# Substitutions in a minibinder against an OmpA-like domain

The target was an OmpA-like domain-containing protein from Alphaproteobacteria, represented by the sequence: MFFNWDRSDITPEAASVLNNAISAYQNCGNASVMLAGYTDRSGTVQYNLGLAARRNASVRQYMTGRGIPDARISSEAFGEANPRVPTADGVRELQNRRVEITYGPGSGM

The starting design was a helical minibinder of 75 residues: MTYQEYLKEMARVVSNSNRSTESLEEAARLARKALAAVPKGEPRARRELRALIRDFGRAFRDNPDYDRIIAEALQ

Predicted complex (target, then binder):
Amino acid sequence: MFFNWDRSDITPEAASVLNNAISAYQNCGNASVMLAGYTDRSGTVQYNLGLAARRNASVRQYMTGRGIPDARISSEAFGEANPRVPTADGVRELQNRRVEITYGPGSGM
Amino acid sequence: MTYQEYLKEMARVVSNSNRSTESLEEAARLARKALAAVPKGEPRARRELRALIRDFGRAFRDNPDYDRIIAEALQ
């Protein structure tokens, strides 16, 4: 799911993706939910670490508010590390402004 | 620990928070440690870290204790 530049709020498009993910979780029973927060490279490493953490927190709150147990959700903020689309430093990239959601232990991507 | 390592711990707390006062207090504790770990004679680095701490804390802005706890941490 994707975010606007320098934003951590859930967009309508991201909410649609999250609603599908929540429905899939409810069908999977006791699966773990893993959140990985990312940014593009348009800010400093330290700033982007905080932005990624706030993105994770927004997604976590959205999911817990809709019935996913807080204890089932783990998350990590990667900031601008592991770009989906490699870019030069300072470059904005929608594909990198994301939180990745995976289910179950060892489910990866 | 370096202040960068404290920032990573703050990111973990913020990422995993349910925006509770308990989580906010833990983030504030880490913020104070990060500020104390900034090398002396680097006022720009300290100023930038304070701005970063406010940015981390925005996850808690709806928490009624946010202003008090963040103001105390940034002293």

The site comprised a helical stretch of the target from Gln46 to Gln61, together with Asp70 and a strand from Ile73 to Glu76. Along the helical stretch, the small Gly50, Ala53 and Ala57 lay among larger residues such as Tyr47, Leu49 and Arg54.

All structures and binding outcomes described here came from computation rather than experiment. Each mutant was compared with its parent, the best design up to that point.

## S15W

Binder Ser15, in helix 1, was replaced by tryptophan. Its contacts were unknown, because the starting design could not be placed reliably on the target. In silico, S15W lowered the predicted affinity. The mutant's placement was also uncertain, leaving no structural explanation, and it was discarded.

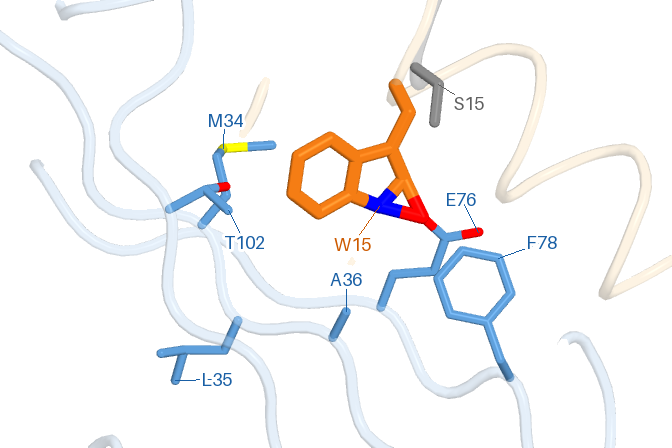
S15W near target Met34, Glu76 and Phe78, with the parent overlaid on the mutant's pose (old side chain gray, new one orange, target residues blue). Dashes in these pictures mark polar contacts in a single prediction; a bond that most other predictions lack is treated as absent in the text.

## F56E

Binder Phe56, in helix 3 and likewise without assignable contacts, became glutamate. With F56E, the binder was expected to bind less tightly, and the starting design was retained. No dependable pose emerged, although exchanging an aromatic ring for a charge may have cost hydrophobic packing.

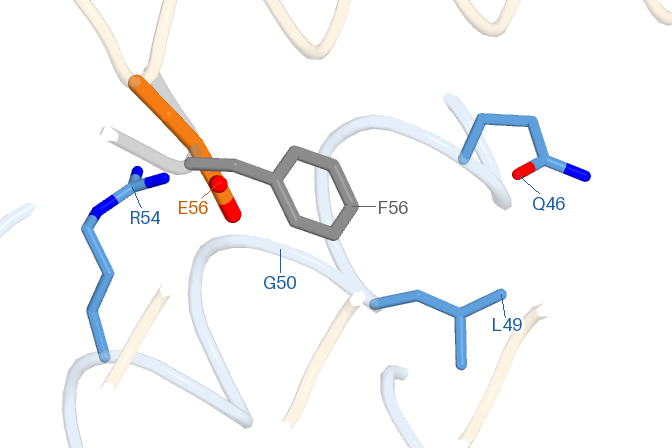
F56E beside target Gln46, Leu49, Gly50 and Arg54.

## P43V

Valine replaced binder Pro43 in helix 3, whose contacts were also undefined. In the P43V mutant, the modelled association was stronger, and this design became the parent. The complex now had a credible pose, yet Val43 made no persistent contact with the target. The benefit was probably indirect, perhaps because removing proline's backbone constraint let helix 3 settle differently.

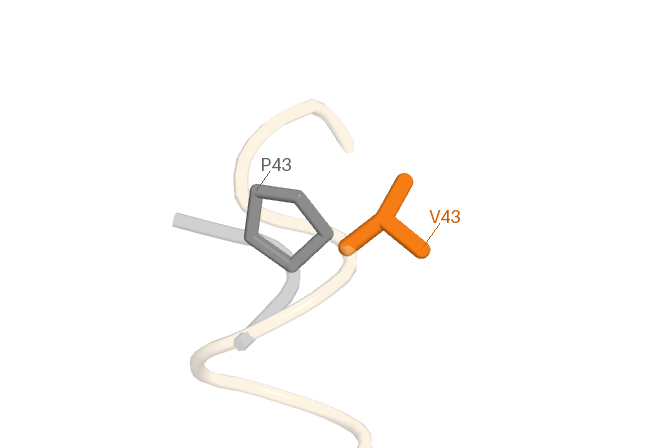
P43V, with no target residue near enough to be drawn.

## N16D and R19P

Binder Asn16, in helix 1, had hydrogen-bonded to target Arg60 and Ser75, including the latter's backbone, while binder Arg19, in a loop, rested against target Gln61. With N16D and R19P applied, predicted binding was greatly reduced. The mutant lost its defined pose and was dropped. Aspartate lacks asparagine's side-chain hydrogen-bond donor and proline restricts a loop, so either could have contributed.

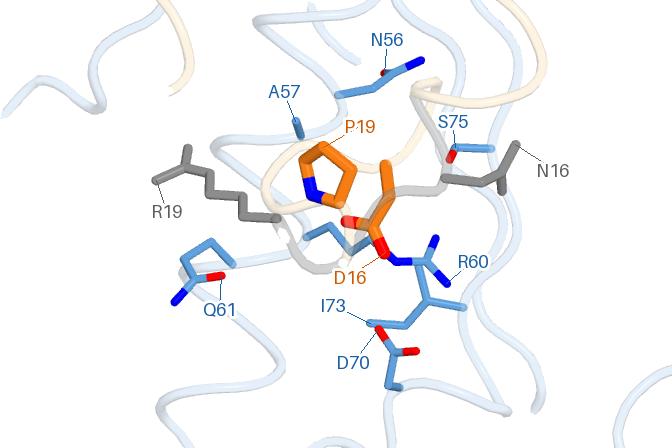
N16D and R19P overlaid on the parent's pose, near target Arg60, Gln61 and Ser75.

## N16I and F56M

Isoleucine replaced binder Asn16, the partner of target Arg60 and Ser75, and methionine replaced binder Phe56, which lay against target Leu49 and Gly50. This mutant was predicted to bind far more loosely and was set aside. It could not be placed with confidence, possibly owing to the loss of the amide, the ring or both.

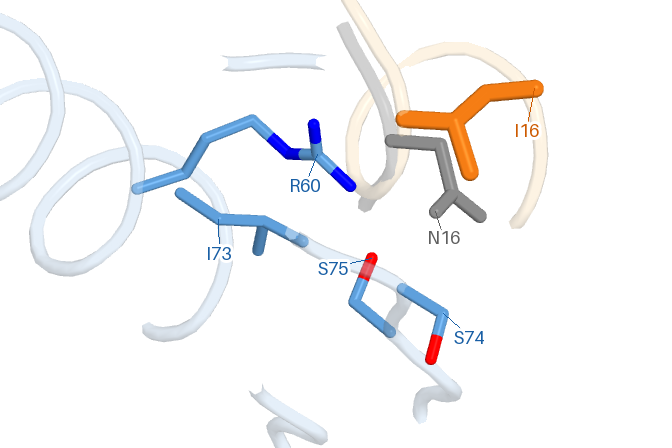
N16I beside target Arg60, Ile73, Ser74 and Ser75.

## D55H

Binder Asp55, in helix 3, had leaned on target Tyr47 and made a backbone hydrogen bond to target Arg54. Its replacement by histidine amounted to a large upgrade in predicted binding and was carried forward.

His55 hydrogen-bonded to target Arg54 and to the backbone of target Tyr47 and Leu51, and it nestled against all three as well as Gly50. Glycine leaves the neighbouring backbone of a helix accessible, and the imidazole probably suited this spot by combining a flat packing surface with hydrogen-bonding nitrogens.

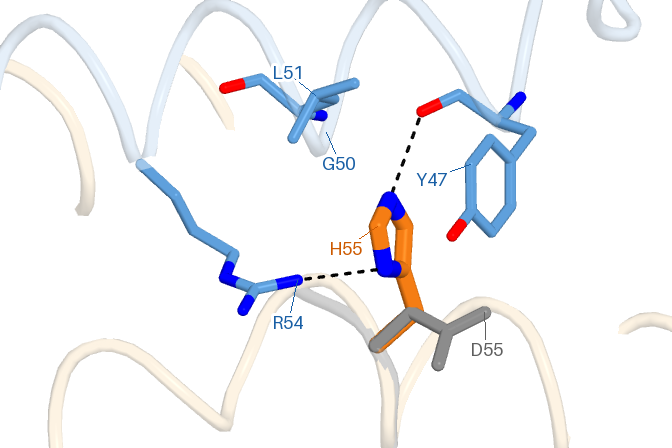
D55H among target Tyr47, Gly50, Leu51 and Arg54.

## A11E and F56A

Binder Ala11, in helix 1, and Phe56 both contacted target Leu49, with Phe56 also covering target Gly50. In silico, A11E and F56A sharply lowered the predicted affinity and were not kept. No reliable pose remained. A charge beside the leucine and the removal of the ring could each have disrupted this nonpolar patch.

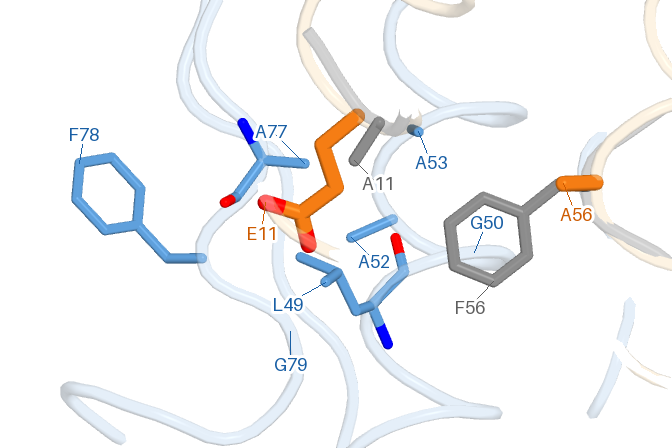
A11E and F56A overlaid on the parent's pose, near target Leu49, Gly50 and Ala53.

## L7F, V14I and F56S

In helix 1, binder Leu7 had touched target Gln46, and binder Val14 had met target Ala53 and Arg54. Binder Phe56 still covered target Leu49 and Gly50. With L7F, V14I and F56S, the binder was expected to bind much less tightly, so the parent stood. Its placement became uncertain, perhaps through crowding by the two larger side chains or loss of the ring at position 56.

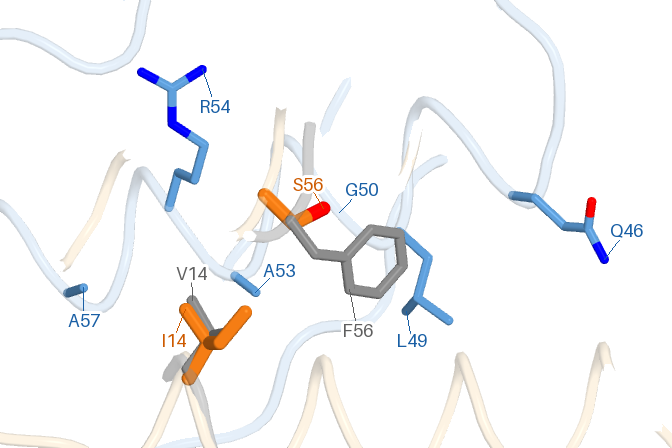
V14I and F56S beside target Leu49, Gly50, Ala53 and Arg54.

## K8A, S17N and R58S

Binder Lys8 (helix 1) and Ser17 (loop) only grazed target Leu49 and Arg60, respectively, while binder Arg58 (helix 3) lay against the like-charged target Arg54. In the mutant carrying K8A, S17N and R58S, the modelled association was far weaker. It lacked a trustworthy pose and was rejected. Any relief of charge repulsion was apparently outweighed, although the contacts did not show by what.

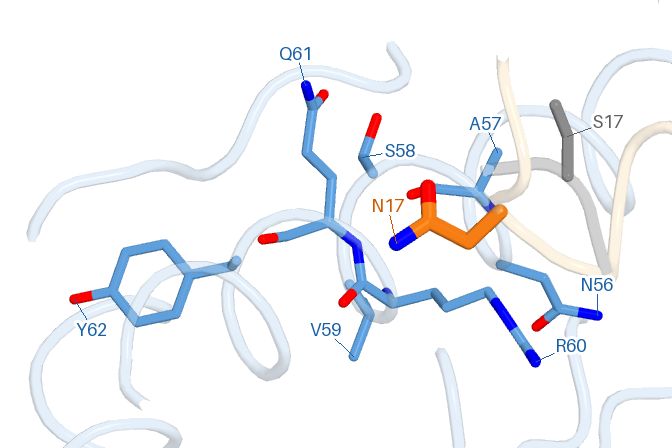
S17N overlaid on the parent's pose, near target Ala57, Arg60 and Gln61.

## S15Y, R19A and L52Y

Binder Ser15 touched target Ala53 and hydrogen-bonded to target Asn56 and, through its own backbone, to target Ser75. Binder Arg19 hydrogen-bonded to target Gln61, and binder Leu52, in helix 3, sat against target Gln46 and Tyr47. With S15Y, R19A and L52Y applied, predicted binding fell steeply, and the parent was kept. The pose was unresolved, but two bulky tyrosines may have overfilled the interface.

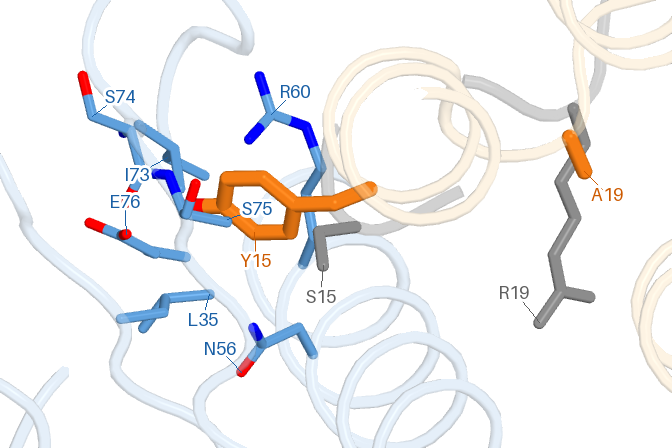
S15Y and R19A overlaid on the parent's pose, near target Asn56, Arg60 and Ser75.

## S15G

Binder Ser15, still contacting target Ala53, Asn56 and Ser75, was changed to glycine. This mutant was predicted to bind much more loosely and was not adopted. No clear pose survived, suggesting that this particular parent depended on the serine's contacts or tolerated added helix flexibility poorly.

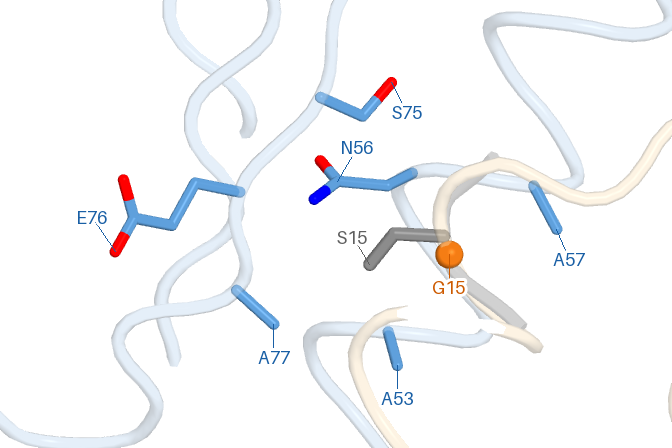
S15G overlaid on the parent's pose, near target Ala53, Asn56 and Ser75.

## A31G and A59S

Binder Ala31, in helix 2, had no lasting target contact, and binder Ala59, in helix 3, just brushed target Arg54. Together, A31G and A59S represented an upgrade in predicted binding, and both entered the parent. Gly31 remained out of contact, while Ser59 lightly touched target Arg54 and Ala57. So small a difference did not explain the gain, and neither substitution could be credited alone.

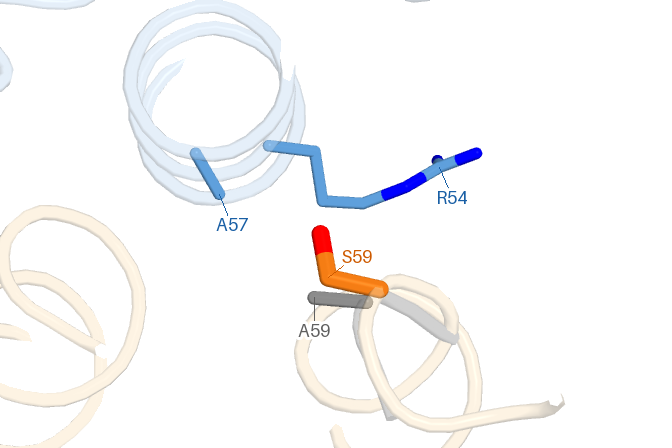
A59S beside target Arg54 and Ala57.

## Y3K

Lysine replaced binder Tyr3, a helix 1 residue without consistent target contacts. In silico, Y3K greatly lowered the predicted affinity and was discarded. The binder no longer docked reliably. Interface contacts offered no reason, although the tyrosine may have supported the binder's own fold.

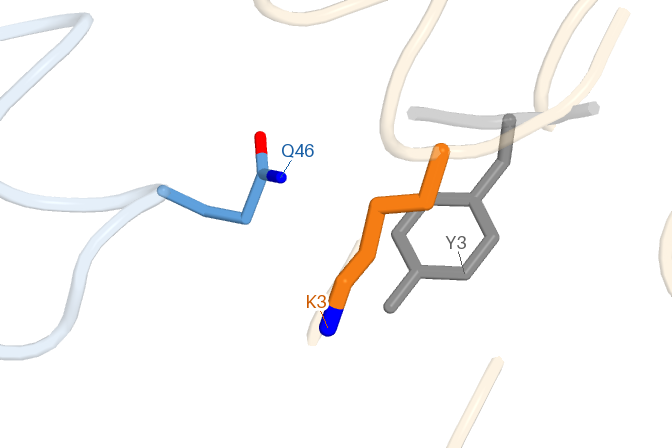
Y3K overlaid on the parent's pose, near target Gln46.

## R19G

Binder Arg19, resting on target Gln61, became glycine. With R19G, the binder was expected to bind about as tightly, and the parent was left unchanged. Gly19 only skimmed Gln61, implying that the arginine's contact added little net benefit.

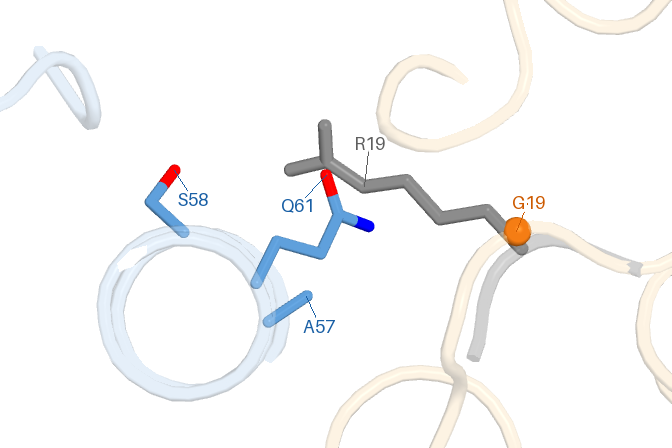
R19G beside target Ala57, Ser58 and Gln61.

## Q4W, L7M and F56V

In helix 1, binder Gln4 and Leu7 made marginal contact with target Gln46, and Leu7 also with target Leu49. Binder Phe56 lay over target Leu49 and Gly50. In the mutant combining Q4W, L7M and F56V, the modelled association was far weaker, and it was dropped. Its pose was indeterminate. Loss of the Phe56 ring was again a plausible cause, though not an isolated one.

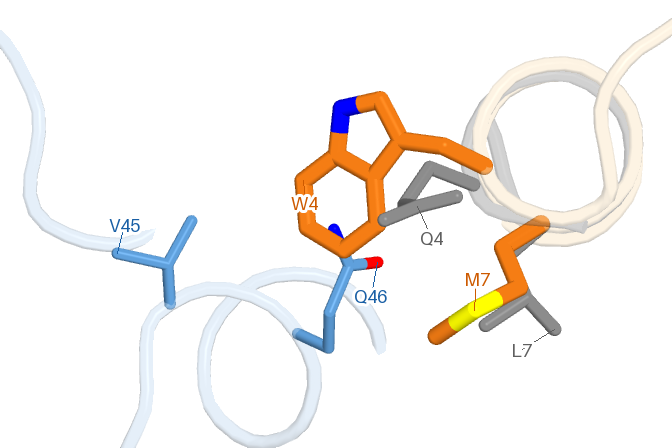
Q4W and L7M overlaid on the parent's pose, near target Val45 and Gln46.

## E9Q, S15G and E22R

Binder Glu9 (helix 1) and Glu22 (helix 2) had no stable target contacts, whereas binder Ser15 hydrogen-bonded to target Asn56 and Ser75 and rested against the latter. With E9Q, S15G and E22R applied, predicted binding was enhanced, and all three were carried forward.

Gly15 kept only the backbone hydrogen bond to Ser75, and Gln9 and Arg22 stayed out of contact. Elsewhere, binder Arg12 gained a salt bridge with target Glu76, and binder Asn16 gained a hydrogen bond to target Ser75. Helix 1 may thus have settled more favourably against the strand. Since S15G alone had been strongly unfavourable, its effect apparently depended on the accompanying charge changes, the intervening A31G and A59S, or both.

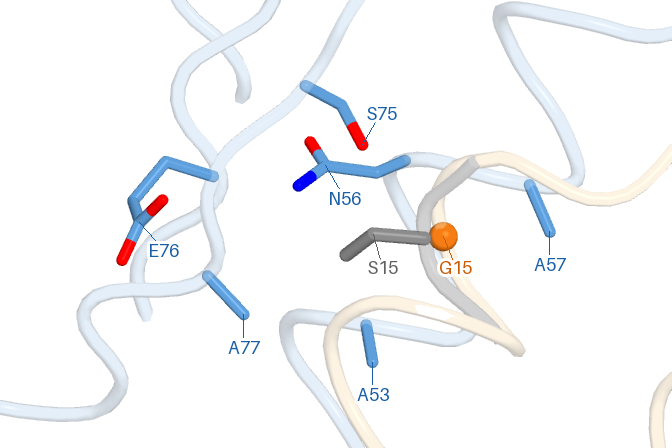
S15G beside target Ala53, Asn56, Ser75 and Glu76.

## Q4N, L52F and H55N

Binder Gln4 grazed target Gln46, binder Leu52 contacted target Gln46 and Tyr47, and binder His55 engaged target Tyr47, Gly50, Leu51 and Arg54. The mutant with Q4N, L52F and H55N was predicted to bind far more loosely and was rejected. It had no secure placement. Asparagine may have failed to reproduce the imidazole's packing, or phenylalanine may have crowded the same patch.

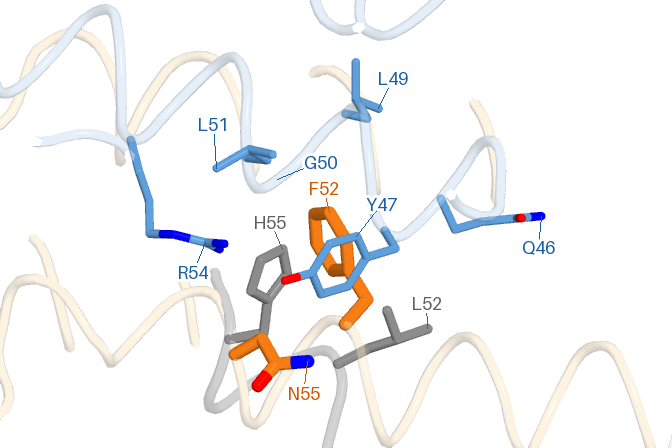
H55N and L52F among target Gln46, Tyr47, Gly50, Leu51 and Arg54.

## N16Q

Binder Asn16 lay against target Ser75 and formed hydrogen bonds with it, including to its backbone. Lengthening it to glutamine amounted to a severe downgrade in predicted binding, and the parent was retained. The defined pose disappeared although the amide was preserved, suggesting that the strand required asparagine's shorter reach.

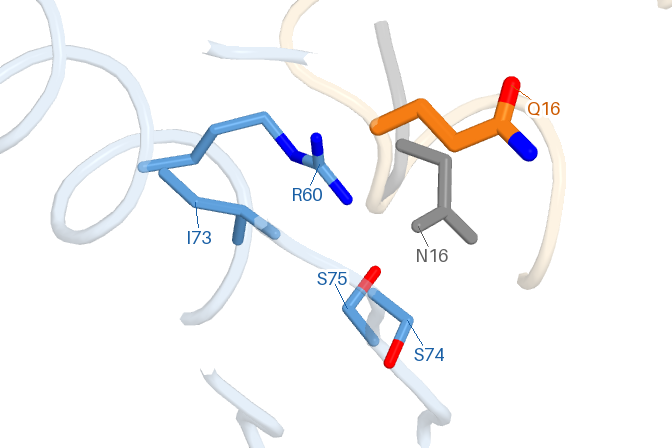
N16Q beside target Arg60, Ile73, Ser74 and Ser75.

## The design carrying E9Q, S15G, E22R, A31G, P43V, D55H and A59S

The best design overall had the sequence: MTYQEYLKQMARVVGNSNRSTRSLEEAARLGRKALAAVPKGEVRARRELRALIRHFGRSFRDNPDYDRIIAEALQ

It was predicted to bind far better than the starting design, through a confidently modelled interface.

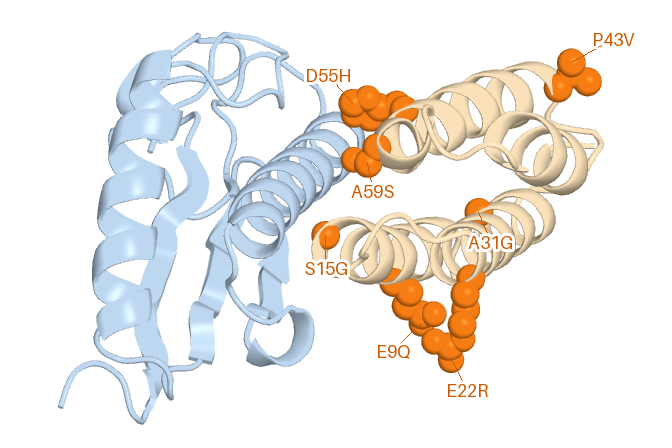
The final complex, with the target pale blue, the binder pale orange and side chains differing from the start as orange spheres.

On binder helix 3, the predictions favoured histidine at position 55, packing and hydrogen-bonding around target Tyr47, Gly50, Leu51 and Arg54. They also favoured keeping the hydrophobic binder Leu52 against target Gln46 and Tyr47, and binder Phe56 over target Leu49 and Gly50. Every mutant altering either fared worse, although only F56E was tested alone.

On helix 1, the preferred arrangement set nonpolar binder Leu7, Ala11 and Val14 against the target helix, with binder Asn16 bonded to target Ser75 and binder Arg12 paired with target Glu76. Position 15 suited a small residue, though glycine worked only in combination, while the side chain of binder Arg19 in the adjoining loop appeared dispensable.

The predictions argued against bulky aromatics at binder position 15 and against even a conservative replacement of Asn16. They also cautioned against treating residues outside the interface as freely exchangeable, since they favoured tyrosine over lysine at binder position 3 and valine over proline at position 43.